A nanobody against an Alteromonas carrier domain

A phenylalanine lying among the glutamates of a helix is the most distinctive residue of this site, offering a nonpolar ring in acidic surroundings. It belongs to the target, a carrier domain-containing protein from Alteromonas, and the binder is a 119-residue nanobody. All structures and binding effects described here come from computation, and none has been measured.

Target sequence: MSLSHITQFIVEYIEENTSEAAPSIDATTEFATSGILDSFAILNLIITLESEFEIKFSIDELSDESIRTVGPLAKLVHAKRGDS

Starting nanobody: QVQLVESGGGLVQAGGSLRLSCGASGTDLSKAYNGWYRQASGKQRELVASISRRGRIVYADSVKGRFTISRDNAKNTVYLQMNSLKPEDTAVYYCKATRFYKYPTLMYWGQGTQVTVSS

Folding the sequences together gives this model.
């Protein structure tokens, strides 16, 4: 499972769940404090990633502010899959 | 109720081609993130190819240049053209549709179709 696939999946999720019209979403997008996703959409993103990639986030990982940006979140998912 | 049905699997010699189809009822694939996944015996299920609602495509490195994903919105069908098949492509192939709009995210799987590539 490539980092590119995981990033694309997160971008697609945000594009479909953002309250803002046609925002430009990429690996640099901070989606929480920006207001791009509300709290329910962020929780649902976490659940969606756990289901799609068959992973489980720890409390420590979820409290890390860096994963509220697309790129760092995708890297965390990729690392938890253990794919080469 | 949502149904995804794969077809087109079978036995083929190495170097041959197959075309898989995934027909959907009860959901509109033009509004979904669509994917083909495969699972070889004793291995984890892996993504083969995906196509987003907006047409962005991703391939697994192992199939790039040999496989092509496409979607026919009029037929509510997603395809996987598999060329230059190798014995390592042997697996059960699954179609998946993911609806991101509205939470919770909805994920639908087909039942799978067997692809066997003989040397």
């Amino acid at each position: 499972m490539s980092l590119s696939h995981i990033t694309q999946f997160i971008v697609e999720y945000i594009e479909e769940n953002t309250s803002e019209a046609a925002p430009s979403i990429d690996a640099t997008t901070e989606f929480a404090t920006s207001g791009i996703l509300d709290s329910f959409a962020i929780l649902n993103l976490i659940i969606t990633l756990e289901s799609e990639f068959e992973i489980k986030f720890s409390i420590d990982e979820l409290s890390d502010e860096s994963i509220r940006t697309v790129g760092p979140l995708a890297k965390l998912v990729h690392a938890k899959r253990g794919d080469s | 109720q949502v149904q995804l049905v794969e077809s087109g699997g079978g036995l083929v010699q190495a170097g041959g081609s197959l075309r898989l189809s995934c027909g959907a009822s009860g959901t509109d694939l033009s509004k979904a993130y669509n994917g083909w996944y495969r699972q070889a015996s004793g291995k984890q299920r892996e993504l083969v190819a995906s196509i987003s609602r907006r047409g962005r495509i991703v391939y697994a490195d192992s199939v790039k240049g040999r496989f092509t994903i496409s979607r026919d919105n009029a037929k509510n069908t997603v395809y996987l053209q598999m060329n230059s098949l190798k014995p390592e492509d042997t697996a059960v192939y699954y179609c998946k549709a993911t609806r991101f709009y509205k939470y919770p995210t909805l994920m639908y799987w087909g039942q799978g179709t067997q692809v066997t590539v003989s040397s």

Residues are numbered sequentially along each chain, without an antibody numbering scheme. Every mutation is in the nanobody, and each variant is built from and compared with the reference, the best design so far.

1. F100H and T105L, both in CDR3, together rank far lower. In the reference, F100 rests against the target's F9, E12, Y13 and E16, while T105 hydrogen-bonds to target N44 and T48. The variant cannot be placed reliably on the target. A more polar ring and a lost hydroxyl are both plausible causes, but their effects cannot be separated.

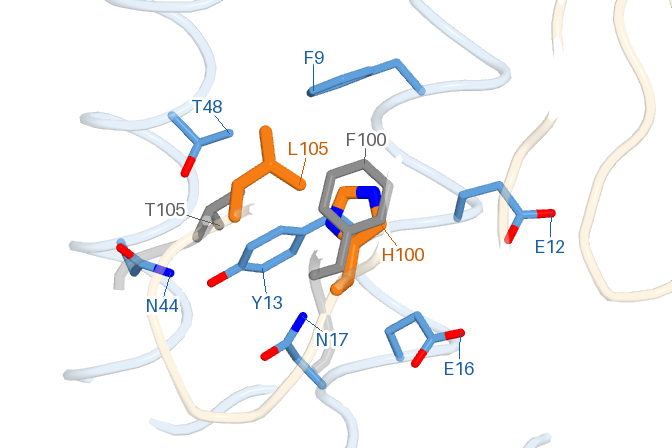
F100H and T105L near target F9, Y13, N44 and T48, with old side chains gray, new ones orange and target residues blue. Throughout, dashed lines are the polar contacts of just the one model drawn; a bond that most other predictions lack is treated as absent in the text.

2. R53S in CDR2 leaves the ranking about the same. Serine gives up arginine's salt bridge to target E16, keeps the backbone hydrogen bond to target E12 and adds another to that residue. The new bond may offset the lost bridge. The starting design remains the reference.

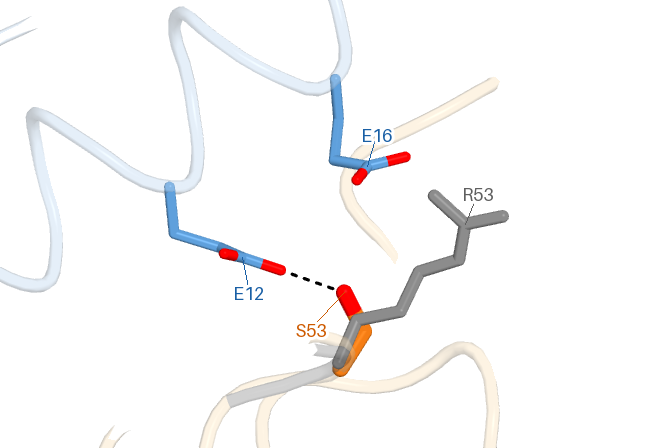
R53S beside target E12 and E16.

3. With Y103F in CDR3, the modelled interaction is essentially unchanged. Tyrosine lies against target F40 and N44, whereas phenylalanine only grazes F40, and the binder's R56 gains a backbone hydrogen bond to target Q8. The hydroxyl appears dispensable in this setting, though the mutation is not kept.

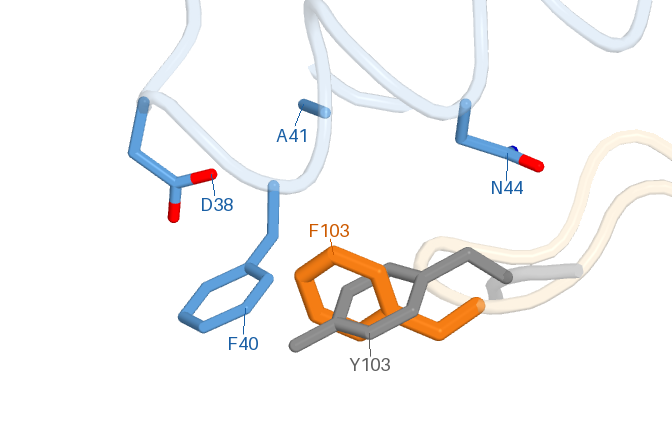
Y103F with target D38, F40, A41 and N44.

4. K102R in CDR3 also ranks level with the reference and is set aside. Lysine only brushes target N17, and arginine makes no lasting contact. Exchanging positive side chains at the edge of the interface seems to matter little.

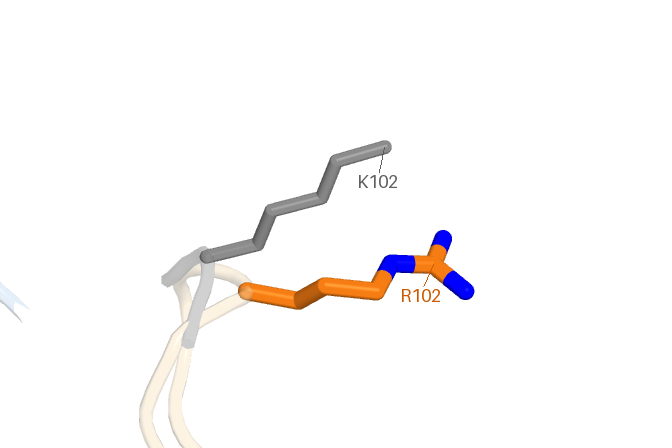
K102R, with no target residue near enough to be drawn.

5. Y33N in CDR1 makes the modelled interaction weaker. Tyrosine hydrogen-bonds to target H5 and covers F9 and E12, while asparagine offers just a hydrogen bond to E12. A small polar group probably cannot replace the broad surface of a ring against F9.

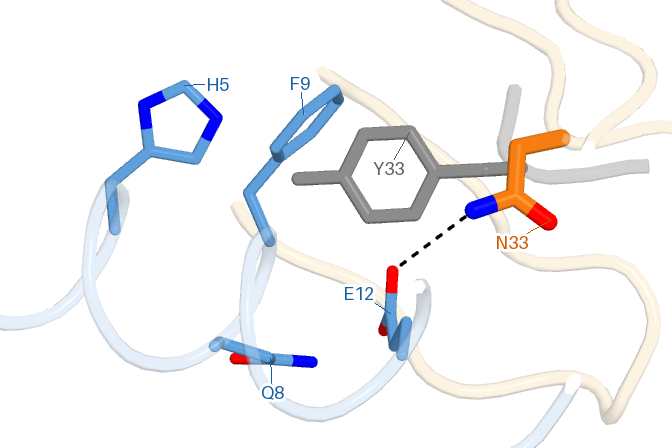
Y33N facing target H5, Q8, F9 and E12.

6. V58S in CDR2, combined with T105Q, ranks far lower. V58 sits against target H5 and Q8, and T105 bonds to N44 and T48, but the variant has no dependable bound structure. Either the lost nonpolar surface or glutamine's extra length could be responsible. Both replacements of T105 accompany large drops, yet neither is tested alone.

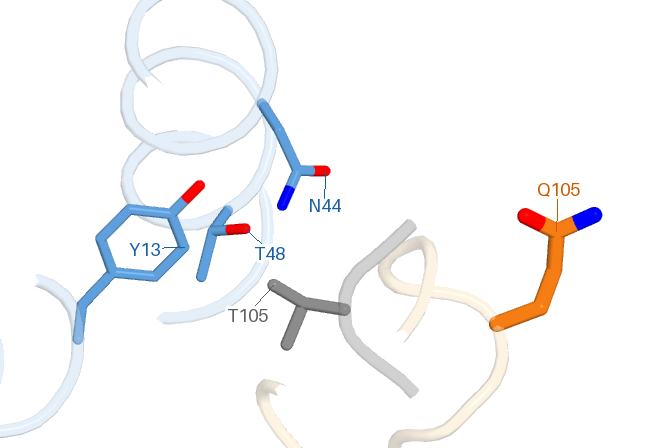
T105Q near target Y13, N44 and T48, with the variant laid onto the earlier design's pose.

7. F100L makes little difference to the ranking. Leucine reaches the same target residues, F9, E12, Y13 and E16, and preserves the backbone hydrogen bond to N17, while the binder's Y101 settles against E16. Nonpolar bulk thus seems sufficient here, even without a ring. The reference keeps F100.

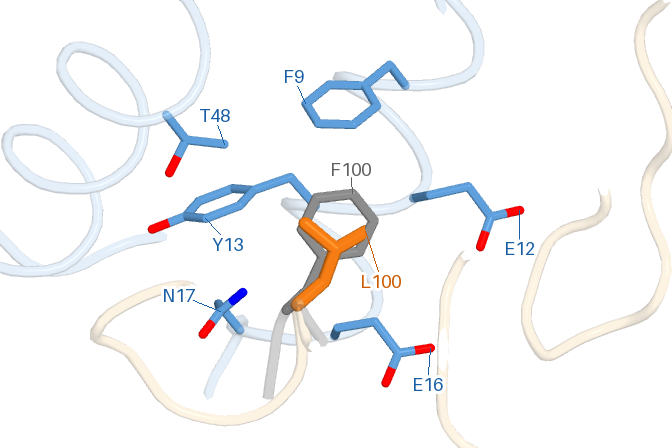
F100L among target F9, E12, Y13, E16 and N17.

8. Y33F, R53S and the CDR3 mutation T98V together strengthen the modelled interaction, and this variant becomes the reference. F33 loses the hydrogen bond to target H5 but lies across H5, Q8, F9 and E12, and the binder's S50 now bonds to H5. V98 meets target F9, where threonine had no stable contact, and S53 bonds to E12 as in variant 2. Since R53S alone was neutral, a more nonpolar covering for F9 is a reasonable explanation, although no single mutation can be credited.

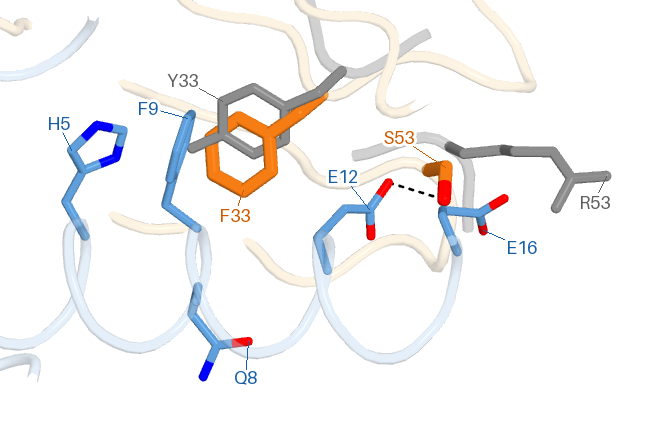
Y33F and R53S along target H5, Q8, F9, E12 and E16.

9. M107K in CDR3 ranks higher and is carried forward. Methionine simply rests against target S51 and E52, whereas lysine hydrogen-bonds to S51 and forms a salt bridge with E52. Matching the target's charge apparently outweighs the hydrogen bonds lost elsewhere, from binder Y37, F100 and T105 to target E52, N17 and N44, respectively.

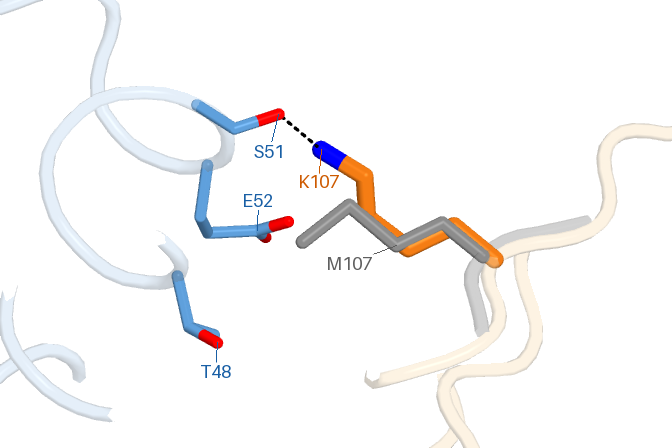
M107K beside target T48, S51 and E52.

10. When S53R is paired with F100Y, the modelled interaction gets much weaker. The reference has S53 bonded to target E12 and F100 against F9, E12, Y13 and E16; the variant yields no trustworthy placement. Arginine was tolerated at 53 in the starting design, so suspicion falls on the added hydroxyl at 100. That would fit the results with histidine and leucine, but remains an inference.

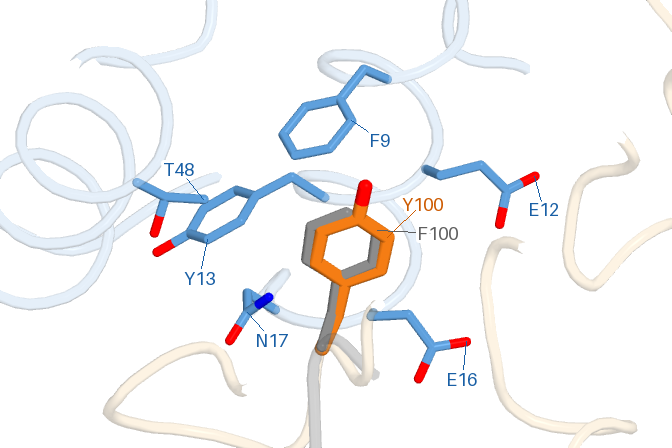
F100Y near target F9, E12, Y13 and E16.

11. R54N in CDR2 ranks lower. Arginine lies along target E15 and forms a salt bridge with it, which asparagine reduces to a hydrogen bond. The binder's F100 regains its backbone bond to target N17, but this seemingly does not make up for the lost charge pair.

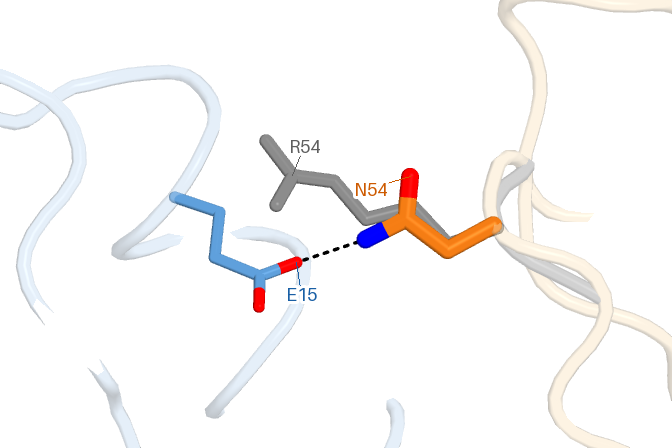
R54N opposite target E15.

12. R54N together with the CDR3 mutations Y101P and K102N ranks far lower. The salt bridge to target E15 disappears, and N54 hardly reaches that residue. P101 skims target N17, where tyrosine had no regular contact, and N102 stays as loosely placed by N17 and N44 as lysine was. The lost bridge probably contributes, but the contacts do not explain the size of the drop.

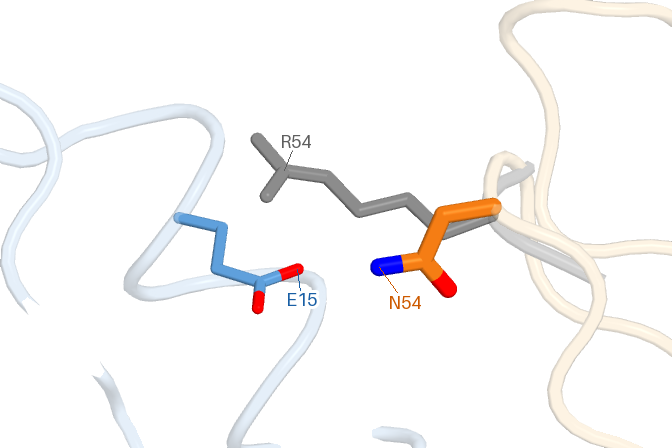
R54N and target E15 in the combined variant.

13. K107L leaves the modelled interaction much weaker. Leucine can form neither lysine's hydrogen bond to target S51 nor its salt bridge to E52, and makes only glancing contact with both. Together with variant 9, this suggests that the position favors a positive charge over nonpolar bulk.

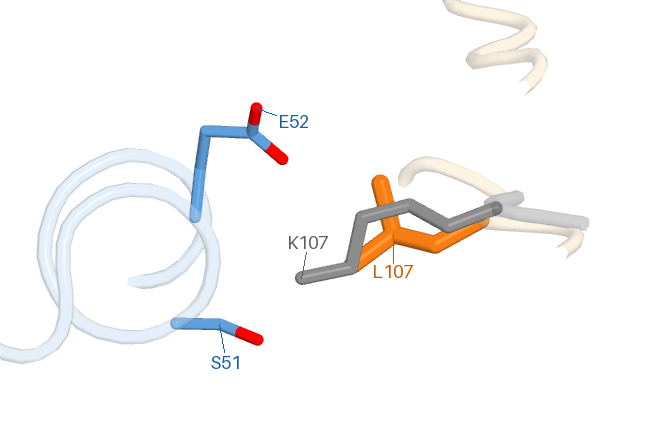
K107L next to target S51 and E52.

14. P104Y in CDR3 ranks higher and enters the reference. Proline and tyrosine both make only marginal contact with target N44, so the contacts do not account for the gain. Removing proline's backbone constraint may let the loop settle differently.

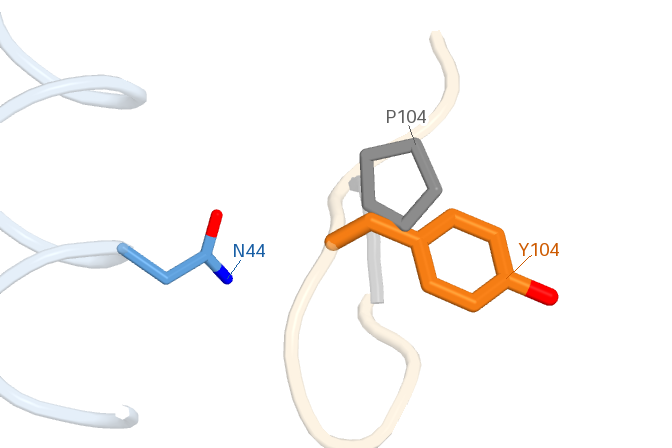
P104Y near target N44.

15. R54N, now on the Y104 background, weakens the modelled interaction. Arginine's salt bridge and close fit with target E15 again give way to a hydrogen bond. The repeat supports the inference that E15 is best met by a long, positive side chain.

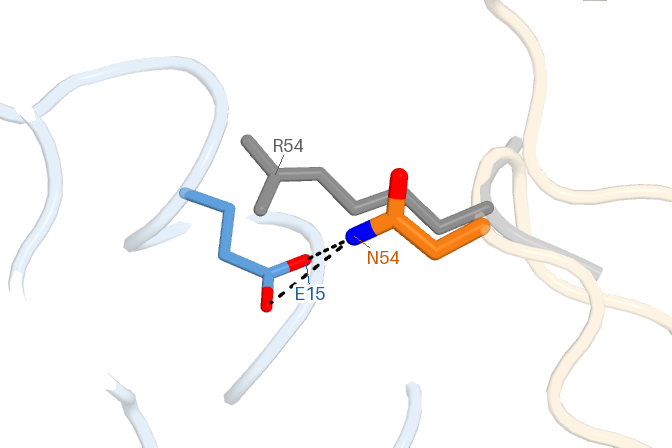
R54N alongside target E15.

16. Y101P and K102N together make the modelled interaction stronger, and both are kept. The old side chains only brush the target around N17. P101 remains peripheral, but N102 gains a backbone hydrogen bond to N17, F100 gains backbone bonds to target E16 and N17, and the binder's R99 forms a salt bridge with E16. Meanwhile, Y103 loses its hydrogen bond to target D38 and its contact with F40. The pair may reshape the loop to fit the end of the helix. Variant 12 carried the same pair but lacked R54 and Y104, so the benefit seems to depend on context.

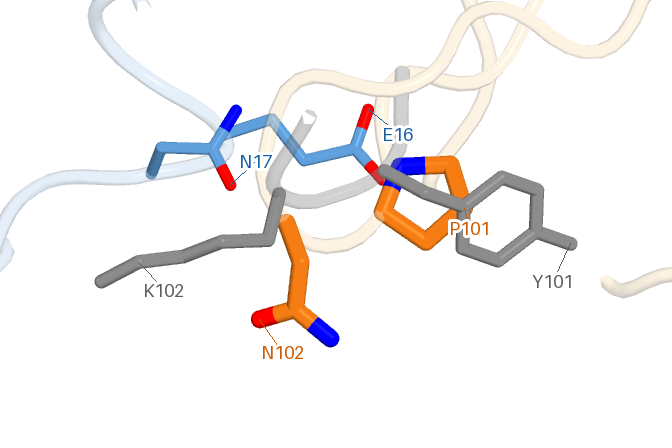
Y101P and K102N by target E16 and N17.

This last variant is the best overall. It carries Y33F, R53S, T98V, Y101P, K102N, P104Y and M107K, ranks far higher than the start and has a confidently predicted interface.

Final nanobody: QVQLVESGGGLVQAGGSLRLSCGASGTDLSKAFNGWYRQASGKQRELVASISSRGRIVYADSVKGRFTISRDNAKNTVYLQMNSLKPEDTAVYYCKAVRFPNYYTLKYWGQGTQVTVSS

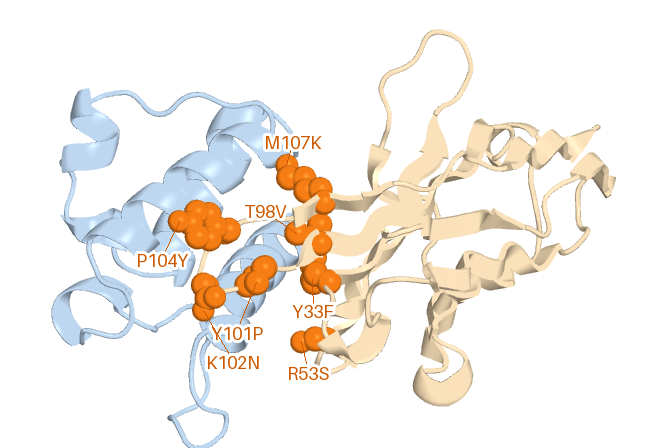
The final complex, with the target pale blue, the binder pale orange and side chains that differ from the start as orange spheres.

The predictions favor a nonpolar center flanked by positive charges. Target F9 and its neighbors are covered by a ring at binder position 33, valine at 98 and phenylalanine at 100, where leucine also served in the starting background. The clearest charge preferences are R54 against target E15 and K107 against E52, supported in the final model by binder R56, R99 and K96. Target N17 is met by CDR3 backbone hydrogen bonds, while binder Y103 lies against Y13, L37 and A41, and Y104 against F40.

The predictions argue against a small polar residue at 33 and against removing the charge at 54 or 107. Polar rings at 100 and replacements of V58 or T105 also call for caution, although that evidence comes only from combined mutations.